The starting design is a nanobody modelled against the Shedu protein SduA C-terminal domain-containing protein from Enterobacteriaceae.

Target sequence: MKKLVKHTYSSANALVQLDDFEKMLSSNQTLNEQKQVLPFFKTRPDLSLLISHQLPILRFADCYAHEFDIYGDFVADLIVGDSKTNEYLLIEFENGNEDSIFKRKGKKATPDWAPRFESAHSQIMDWIWKLEDMRSSIDFTNTFGARRAKFNGLIITGKGMNLDPQEIDRLDWRTSSTTIGTSKILCLSFDDLLENFKLHISLYK

Starting nanobody: DVQLVESGGGLVQPGGSLRLSCAASESISRRYNIAWYRQGPGEQRELVAVILSNGFTRYADSVKGRFTISRDNAKNMVYLLMSNLRPEDTAVYYCNRGFRPPWGQGTQVTVSS

Predicted starting complex, target first:
């Protein structure tokens, strides 16, 4: 497996990277995962670490890896973690569109789950399964420092969405109210992520 | 959109407690980050606590360990329980959705002996 990169969070750098993120969102009605989102975060480690501060499980991220190989079977877009508590977040980025989570087909009153959202959710389930399957290996301990490392997932997708109350309840049930073993798979839109970055930086400025 | 109304302010002695309320006009469960801000005399409005849409809470260092933000989804309410109050906590307190105007009238908290 690829080694986790140690990085000390810099609030000054995070402010600059946040300005870049806000400009990317305001300049584009939609976001392309491969051409825009993945390259954006690969060069911005402080903002990448800051993703973990959105979640109640991680206290302080100090390590990350982009395109994190999971025993040759899978590749996560990003992993961020706290090496002192051994808590890690596995991140799948997708496109930033209005219909990234739910799509309506024909005359249906209730929209379907978007295929890419379903795929992202399934991928993270497989990542967590494979990490649990390999927990007793020497390679696992070399990567995470302990066999008791904890994992959660996060899907980042959607931009300009206006989910109705039923859609919000459906998403909450699927992601936040359901566990996979001891793990959760959460979801944020790019708009939610921007607001959460701003709130964090406002609190600790 | 959602409308938020603050209440529960008052005069309290140092070391005392107050619970501020933020009433929402519609469901806030899993939809909005709700934050409490305060503005002292001649000062800029500052963020003191936030409850994220996923339930996670964050606090400014000046209030951490003394203030608790919570949400009651059944009542569409967000609360700020303030304990061990100090004179420097004197301010008008506002609840809001992220950074979005318009701001309400707020609720005055005065900590004085």
């Amino acid at each position: 497996m690829k080694k986790l990169v140690k990085h000390t969070y810099s609030s000054a750098n995070a402010l600059v990277q946040l300005d870049d993120f806000e400009k990317m969102l305001s300049s584009n009605q939609t976001l392309n995962e491969q051409k825009q989102v993945l390259p954006f975060f690969k060069t911005r480690p402080d903002l990448s670490l800051l993703i973990s501060h959105q979640l109640p499980i991680l206290r302080f991220a100090d390590c990350y890896a982009h395109e994190f190989d999971i025993y040759g079977d899978f590749v996560a877009d990003l992993i961020v973690g706290d090496s002192k508590t051994n808590e890690y977040l596995l991140i799948e980025f997708e496109n930033g569109n209005e219909d990234s989570i739910f799509k309506r087909k024909g005359k249906k009153a209730t929209p379907d789950w978007a295929p890419r959202f379903e795929s992202a959710h399934s991928q993270i389930m497989d990542w967590i399964w494979k990490l649990e399957d390999m927990r007793s290996s020497i390679d696992f301990t070399n990567t995470f420092g302990a066999r008791r490392a904890k994992f959660n997932g996060l899907i980042i997708t959607g931009k300009g969405m206006n989910l109705d109350p039923q859609e919000i309840d459906r998403l909450d049930w699927r992601t936040s109210s359901t566990t996979i073993g001891t793990s959760k798979i959460l979801c944020l839109s790019f708009d939610d992520l921007l607001e959460n970055f701003k709130l964090h930086i406002s609190l600790y400025k | 959109d959602v409308q938020l109304v603050e209440s529960g302010g008052g005069l309290v002695q140092p070391g005392g407690s107050l619970r501020l309320s933020c009433a929402a006009s519609e469901s806030i469960s899993r939809r909005y980050n709700i934050a409490w801000y305060r503005q002292g005399p001649g000062e800029q409005r500052e963020l003191v606590a936030v409850i994220l849409s996923n339930g996670f809470t964050r606090y400014a260092d000046s209030v951490k360990g003394r203030f608790t933000i919570s949400r009651d989804n059944a009542k569409n309410m967000v609360y700020l329980l303030m304990s061990n109050l100090r004179p420097e906590d004197t301010a008008v307190y506002y609840c809001n959705r992220g950074f979005r105007p318009p701001w309400g009238q707020g609720t005055q908290v005065t900590v004085s002996s």

All structures and outcomes here come from computation, not from experiment. Residues are numbered sequentially along each chain, without an antibody numbering scheme.

The binder sits against target helices and a neighbouring loop. In CDR1, R30 forms a salt bridge with target D172, R31 rests on target I168, and N33 hydrogen-bonds to target E195 and N196. In CDR2, N54, F56 and R58 line the target stretch from H53 to P56. Framework L47 and CDR3 F99 cover the target helix carrying L199 and S202.

## Round 1: position 31

The substitution is R to L at position 31, where the arginine leans on target I168. The variant ranks far lower than the start. It has no reliable pose, so contacts cannot explain the drop.

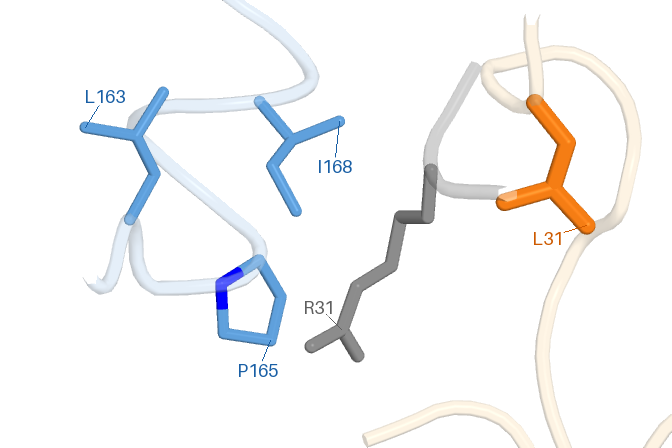
R to L at position 31, with the old side chain gray, the new one orange, and target L163, P165 and I168 blue. Here and below, any dashes link polar atoms that lie close in one sampled model; the text goes by what most predictions agree on, which may be fewer bonds.

## Round 2: position 54

N to D at position 54 replaces an amide that hydrogen-bonds to the backbone of target Q54. This is predicted to weaken binding. The aspartate touches target P56 and pairs with target R59, but the pose shifts, breaking hydrogen bonds from binder R30 to target S176 and binder N33 to target E195. These losses may outweigh the new contacts.

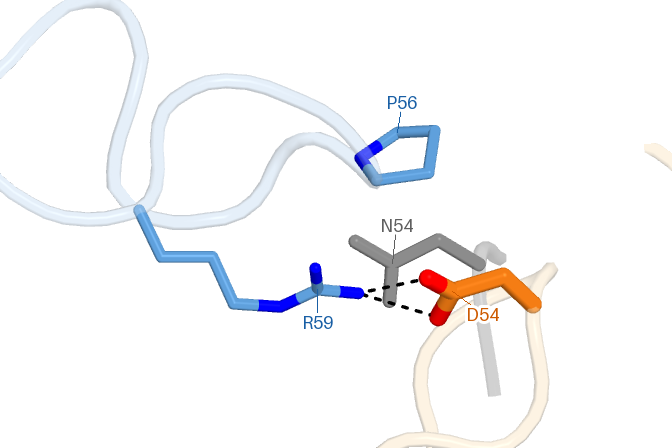
N to D at position 54 near target P56 and R59, with the old binder overlaid on the new pose.

## Round 3: position 99

F to Y at position 99 adds a hydroxyl to a ring lying against target K198, L199 and S202. The design ranks about level with the start, which is retained. Of those partners, tyrosine keeps only K198. Binder R30 trades its bond to target S176 for a salt bridge with target D169, perhaps evening things out.

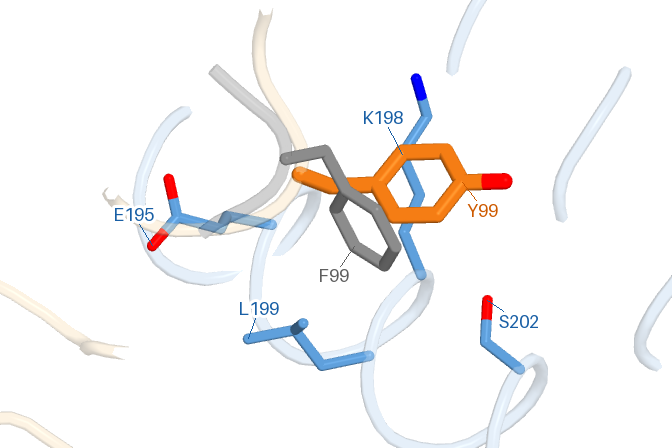
F to Y at position 99, with target E195, K198, L199 and S202.

## Round 4: position 99

F to L at position 99 removes that ring from target K198, L199 and S202. The variant outperforms the start in silico and becomes the working design. Leucine keeps target K198 and L199, while binder R30 loses its bond to target S176. A smaller aliphatic group may fit this helix better, though the contacts show no obvious gain.

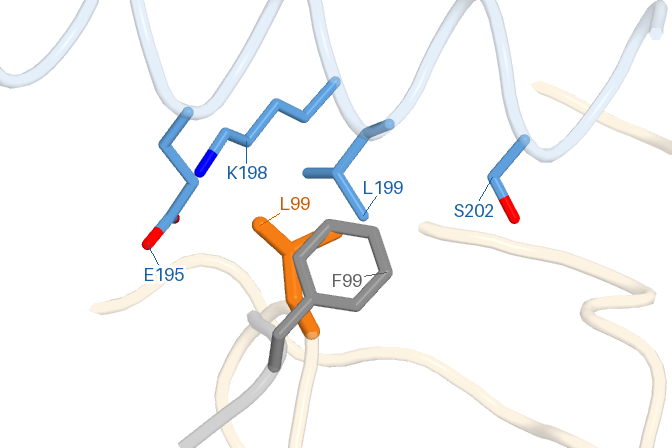
F to L at position 99, with target E195, K198, L199 and S202.

## Round 5: position 56

F to V at position 56 shrinks a side chain touching target L55, P56 and L186. Predicted binding is essentially unchanged, and phenylalanine stays. Valine reaches only target P56, while binder N54 regains a bond to the backbone of target Q54, which may compensate.

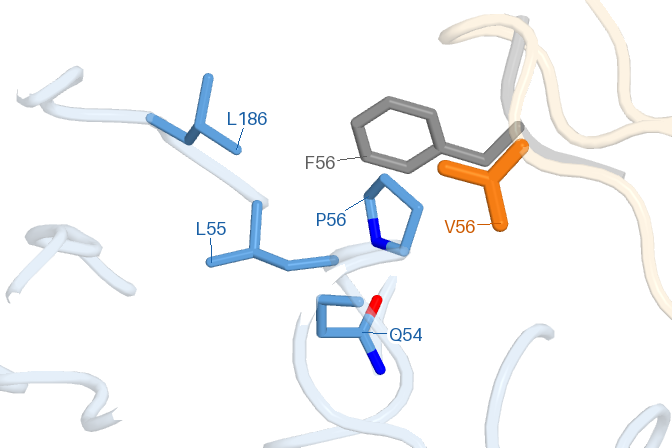
F to V at position 56, with target Q54, L55, P56 and L186.

## Round 6: positions 30, 33 and 99

This round combines R to S at position 30, N to S at position 33 and L to E at position 99. The arginine meets target I168 and D172, the asparagine target E195, N196 and L199, and the leucine target K198 and L199. The combination is predicted to bind far worse and yields no dependable pose. Shortened polar side chains or a charge near target L199 could be responsible, but the effects cannot be separated.

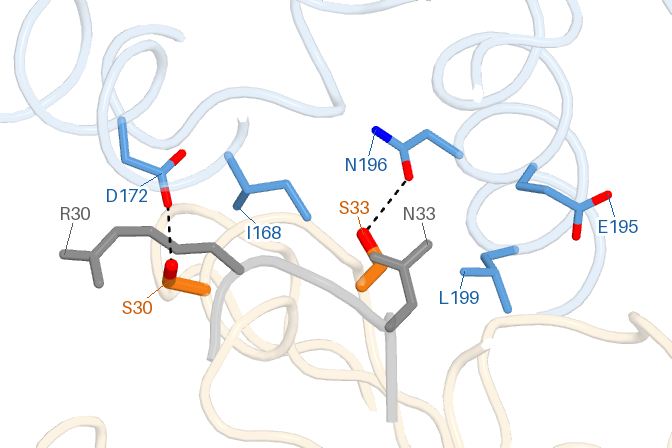
R to S at position 30 and N to S at position 33, with target I168, D172, E195, N196 and L199.

## Round 7: position 31

R to L at position 31 returns, now alongside binder L99, with the arginine still against target I168. It underperforms the working design badly in silico. The model again cannot place the binder with confidence, leaving the cause unclear.

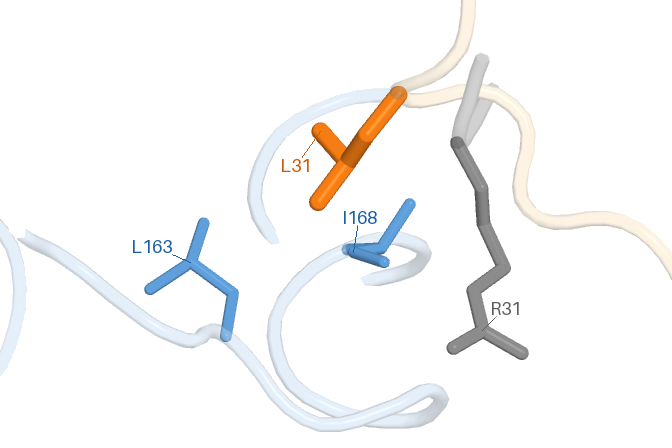
R to L at position 31, overlaid on the earlier design's pose, with target L163 and I168.

## Round 8: positions 33, 58 and 59

The substitutions are N to M at position 33, R to L at position 58 and Y to W at position 59. The asparagine bonds to target E195 and N196, the arginine to the backbone of target H53, and the tyrosine's backbone to target Y204. The variant ranks far lower, without a trustworthy pose. Losing side-chain hydrogen bonds is a plausible cause, though no single substitution can be blamed.

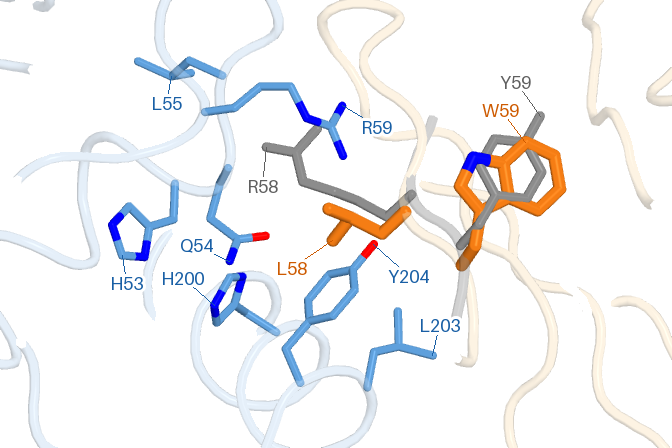
R to L at position 58 and Y to W at position 59, with target residues including H53, H200, L203 and Y204.

## Round 9: positions 53, 54 and 58

CDR2 receives S to G at position 53, N to Y at position 54 and R to K at position 58. The serine and asparagine have no persistent partners in the working design, while the arginine bonds to the backbone of target H53 and touches target L203. Together the changes are predicted to strengthen binding, and all are carried forward.

Glycine makes no lasting contact. Tyrosine reaches a target strand, resting on L186 and bonding to the C187 backbone. Lysine keeps the arginine's partners and adds a hydrogen bond to target H200 and contact with target Y204. Binder R31 also gains bonds to target C187 and D192. The wider footprint probably helps, but the credit belongs to the set.

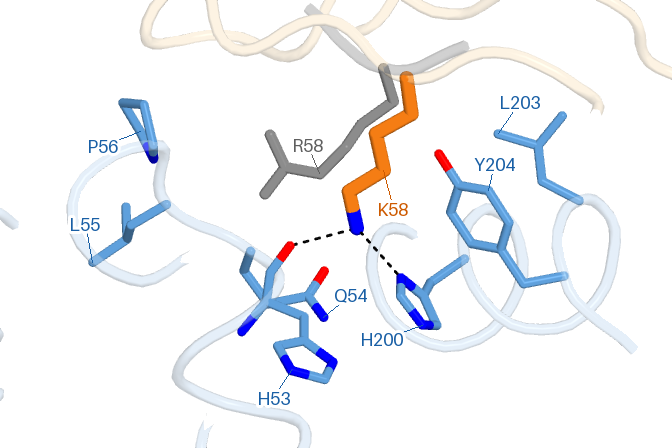
R to K at position 58, with target residues including H53, H200, L203 and Y204.

## Round 10: position 30

R to S at position 30 removes salt bridges to target D169 and D172. The variant ranks about the same, so arginine remains. Serine hydrogen-bonds to target D172, suggesting that a small polar group suffices here.

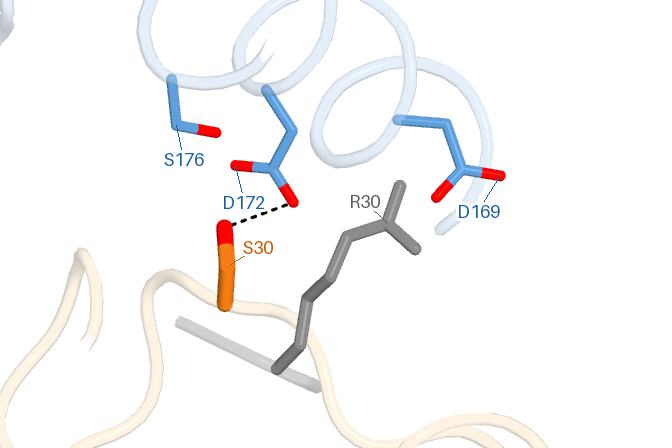
R to S at position 30, with target D169, D172 and S176.

## Round 11: position 31

R to L at position 31 is tried on the current working design. Here the arginine touches target I168 and L171, forms salt bridges with target D172 and D192, and bonds to the target C187 backbone. The variant is predicted to bind better and becomes the working design. Leucine lies against target L171 and D172. The substitution that fared badly in rounds 1 and 7 thus helps here, possibly because the altered CDR2 holds the binder where compact nonpolar packing pays off.

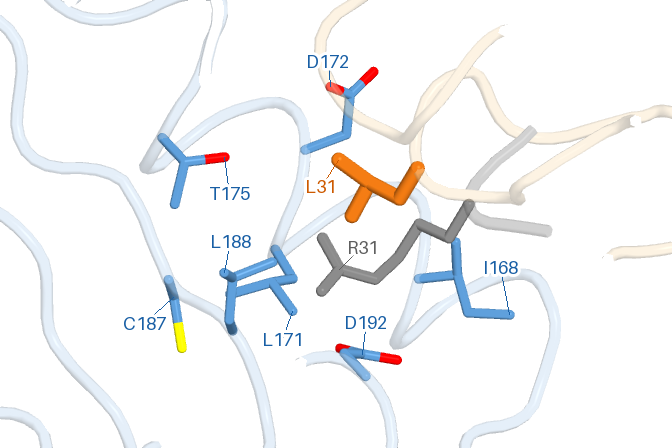
R to L at position 31, with target residues including I168, L171, D172 and D192.

## Round 12: position 33

N to L at position 33 replaces the amide that bonds to target E195 and N196 and rests on target L199. This is predicted to weaken binding sharply, and no reliable pose emerges. Leucine is similar in size but its side chain cannot hydrogen-bond, which suggests those bonds anchor the interface.

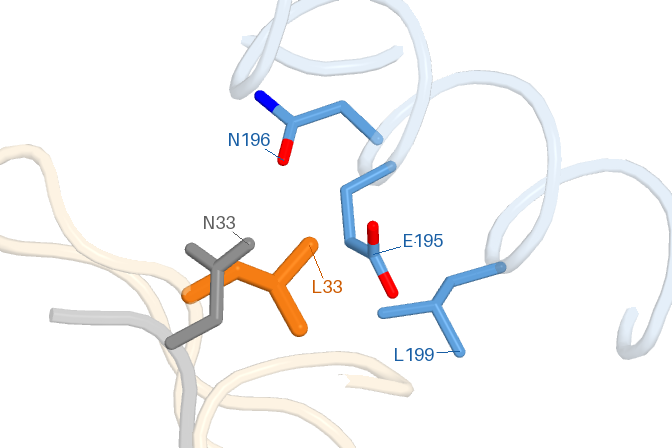
N to L at position 33, with target E195, N196 and L199.

## Round 13: position 58

K to Y at position 58 exchanges a lysine that bonds to target H53, Q54 and H200 and touches target L203. The result ranks far below the working design. Tyrosine lies against target H200, L203 and Y204 without those hydrogen bonds, and binder Y54 loses target P56 and S176. Packing gained here and elsewhere apparently cannot replace the polar network.

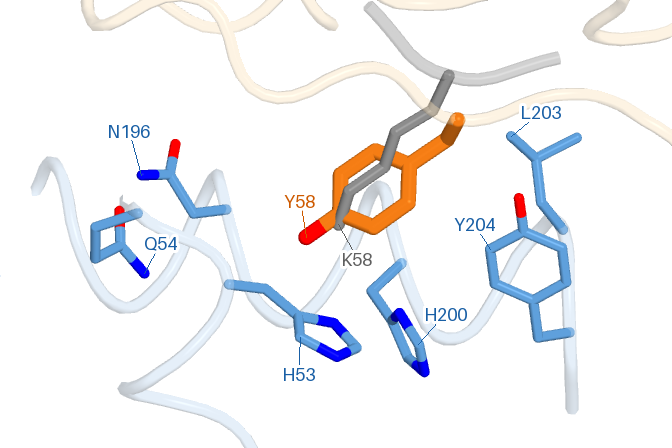
K to Y at position 58, with target residues including H53, Q54, H200, L203 and Y204.

## Round 14: position 54

Y to R at position 54 changes a residue nestled among target L55, P56, T175, S176, L186 and C187, with hydrogen bonds to T175 and the C187 backbone. In silico, the variant underperforms by a wide margin. Arginine only grazes target P56, T175 and C187, so a flexible, charged chain seems a poor match for this partly nonpolar site.

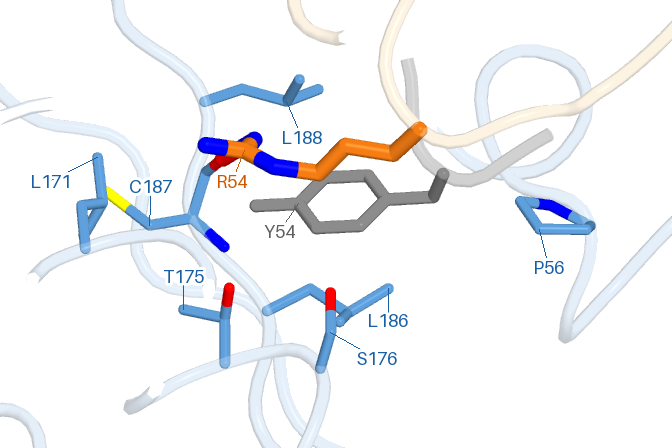
Y to R at position 54, with target residues including P56, T175, L186 and C187.

## Round 15: positions 31, 52 and 99

This round makes L to T at position 31, L to A at position 52 and L to F at position 99. On the target, these leucines touch L171 and D172; Q54 and N196; and E195, K198 and L199, respectively. The design is predicted to bind much worse. Threonine moves to target L188 and D192, alanine has no stable partner, and both phenylalanine and binder N33 lack the earlier contact with target E195. Any of these changes may contribute.

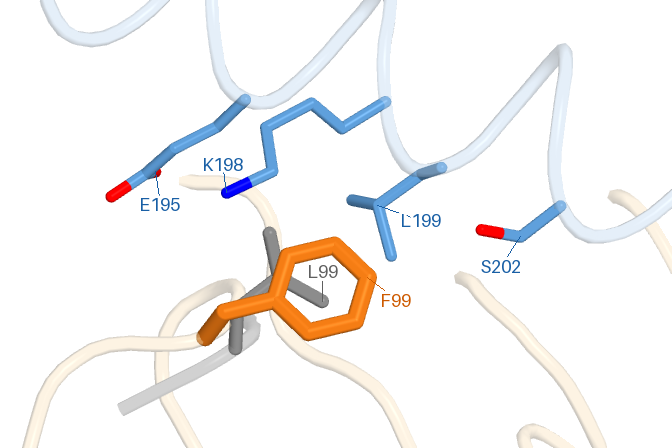
L to F at position 99, with target E195, K198, L199 and S202.

## Round 16: positions 30, 31 and 56

The substitutions are R to K at position 30, L to V at position 31 and F to W at position 56. The arginine pairs with target D172, the leucine touches target L171 and D172, and the phenylalanine covers target H53 through P56 plus R59. The variant ranks far lower. Lysine preserves the salt bridge, but valine shifts to target I168 and tryptophan loses target H53 and R59. Binder Y54 also loses target L55, and binder K58 its bond to target Q54. Poorer fit is likely, though no substitution is isolated.

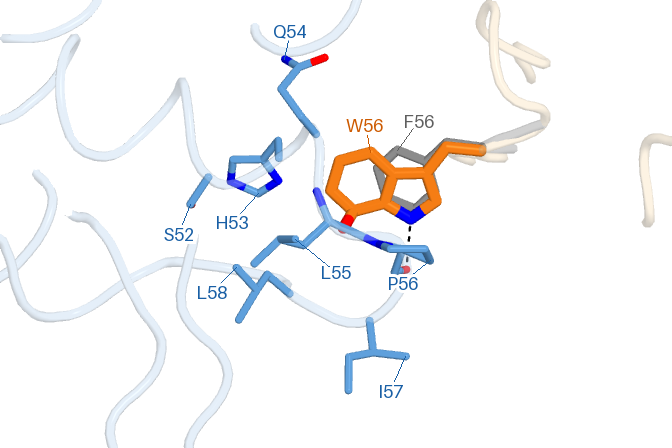
F to W at position 56, with target residues including H53, Q54, L55 and P56.

## The final design and what the target favors

The best design is the one from round 11, which ranks far higher than the start and has a confidently predicted interface. Its new residues are L31, G53, Y54, K58 and L99.

Final nanobody: DVQLVESGGGLVQPGGSLRLSCAASESISRLYNIAWYRQGPGEQRELVAVILGYGFTKYADSVKGRFTISRDNAKNMVYLLMSNLRPEDTAVYYCNRGLRPPWGQGTQVTVSS

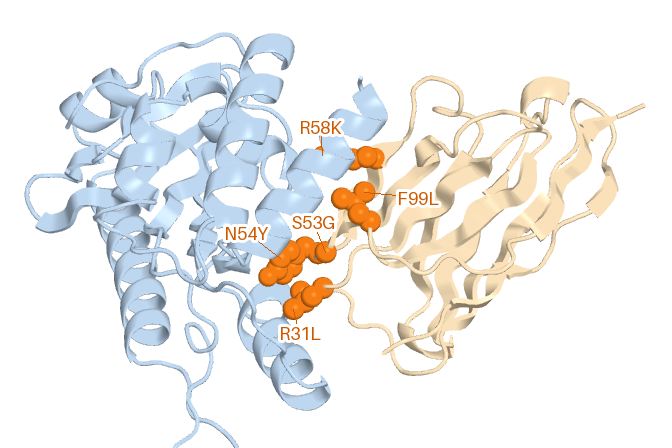
The final complex, with the target pale blue, the binder pale orange and side chains that differ from the start as orange spheres.

The predictions favor a binder anchored at positions 33, 54 and 58. These call for a small amide bonding to target E195 and N196, a tyrosine that both packs and hydrogen-bonds near target T175 and C187, and a slender hydrogen-bond donor such as lysine reaching target H53, Q54 and H200. Leucine is favored at binder position 99, against target K198 and L199. It also suits binder position 31, against target L171, but only once the CDR2 changes are present. Binder positions 30 and 56 look more forgiving, accepting serine and valine, respectively, in the designs where each is tried alone.

The predictions argue against leucine at binder position 33, aspartate or arginine at 54, and tyrosine at 58. More generally, they disfavor trading the anchors' hydrogen bonds for nonpolar bulk.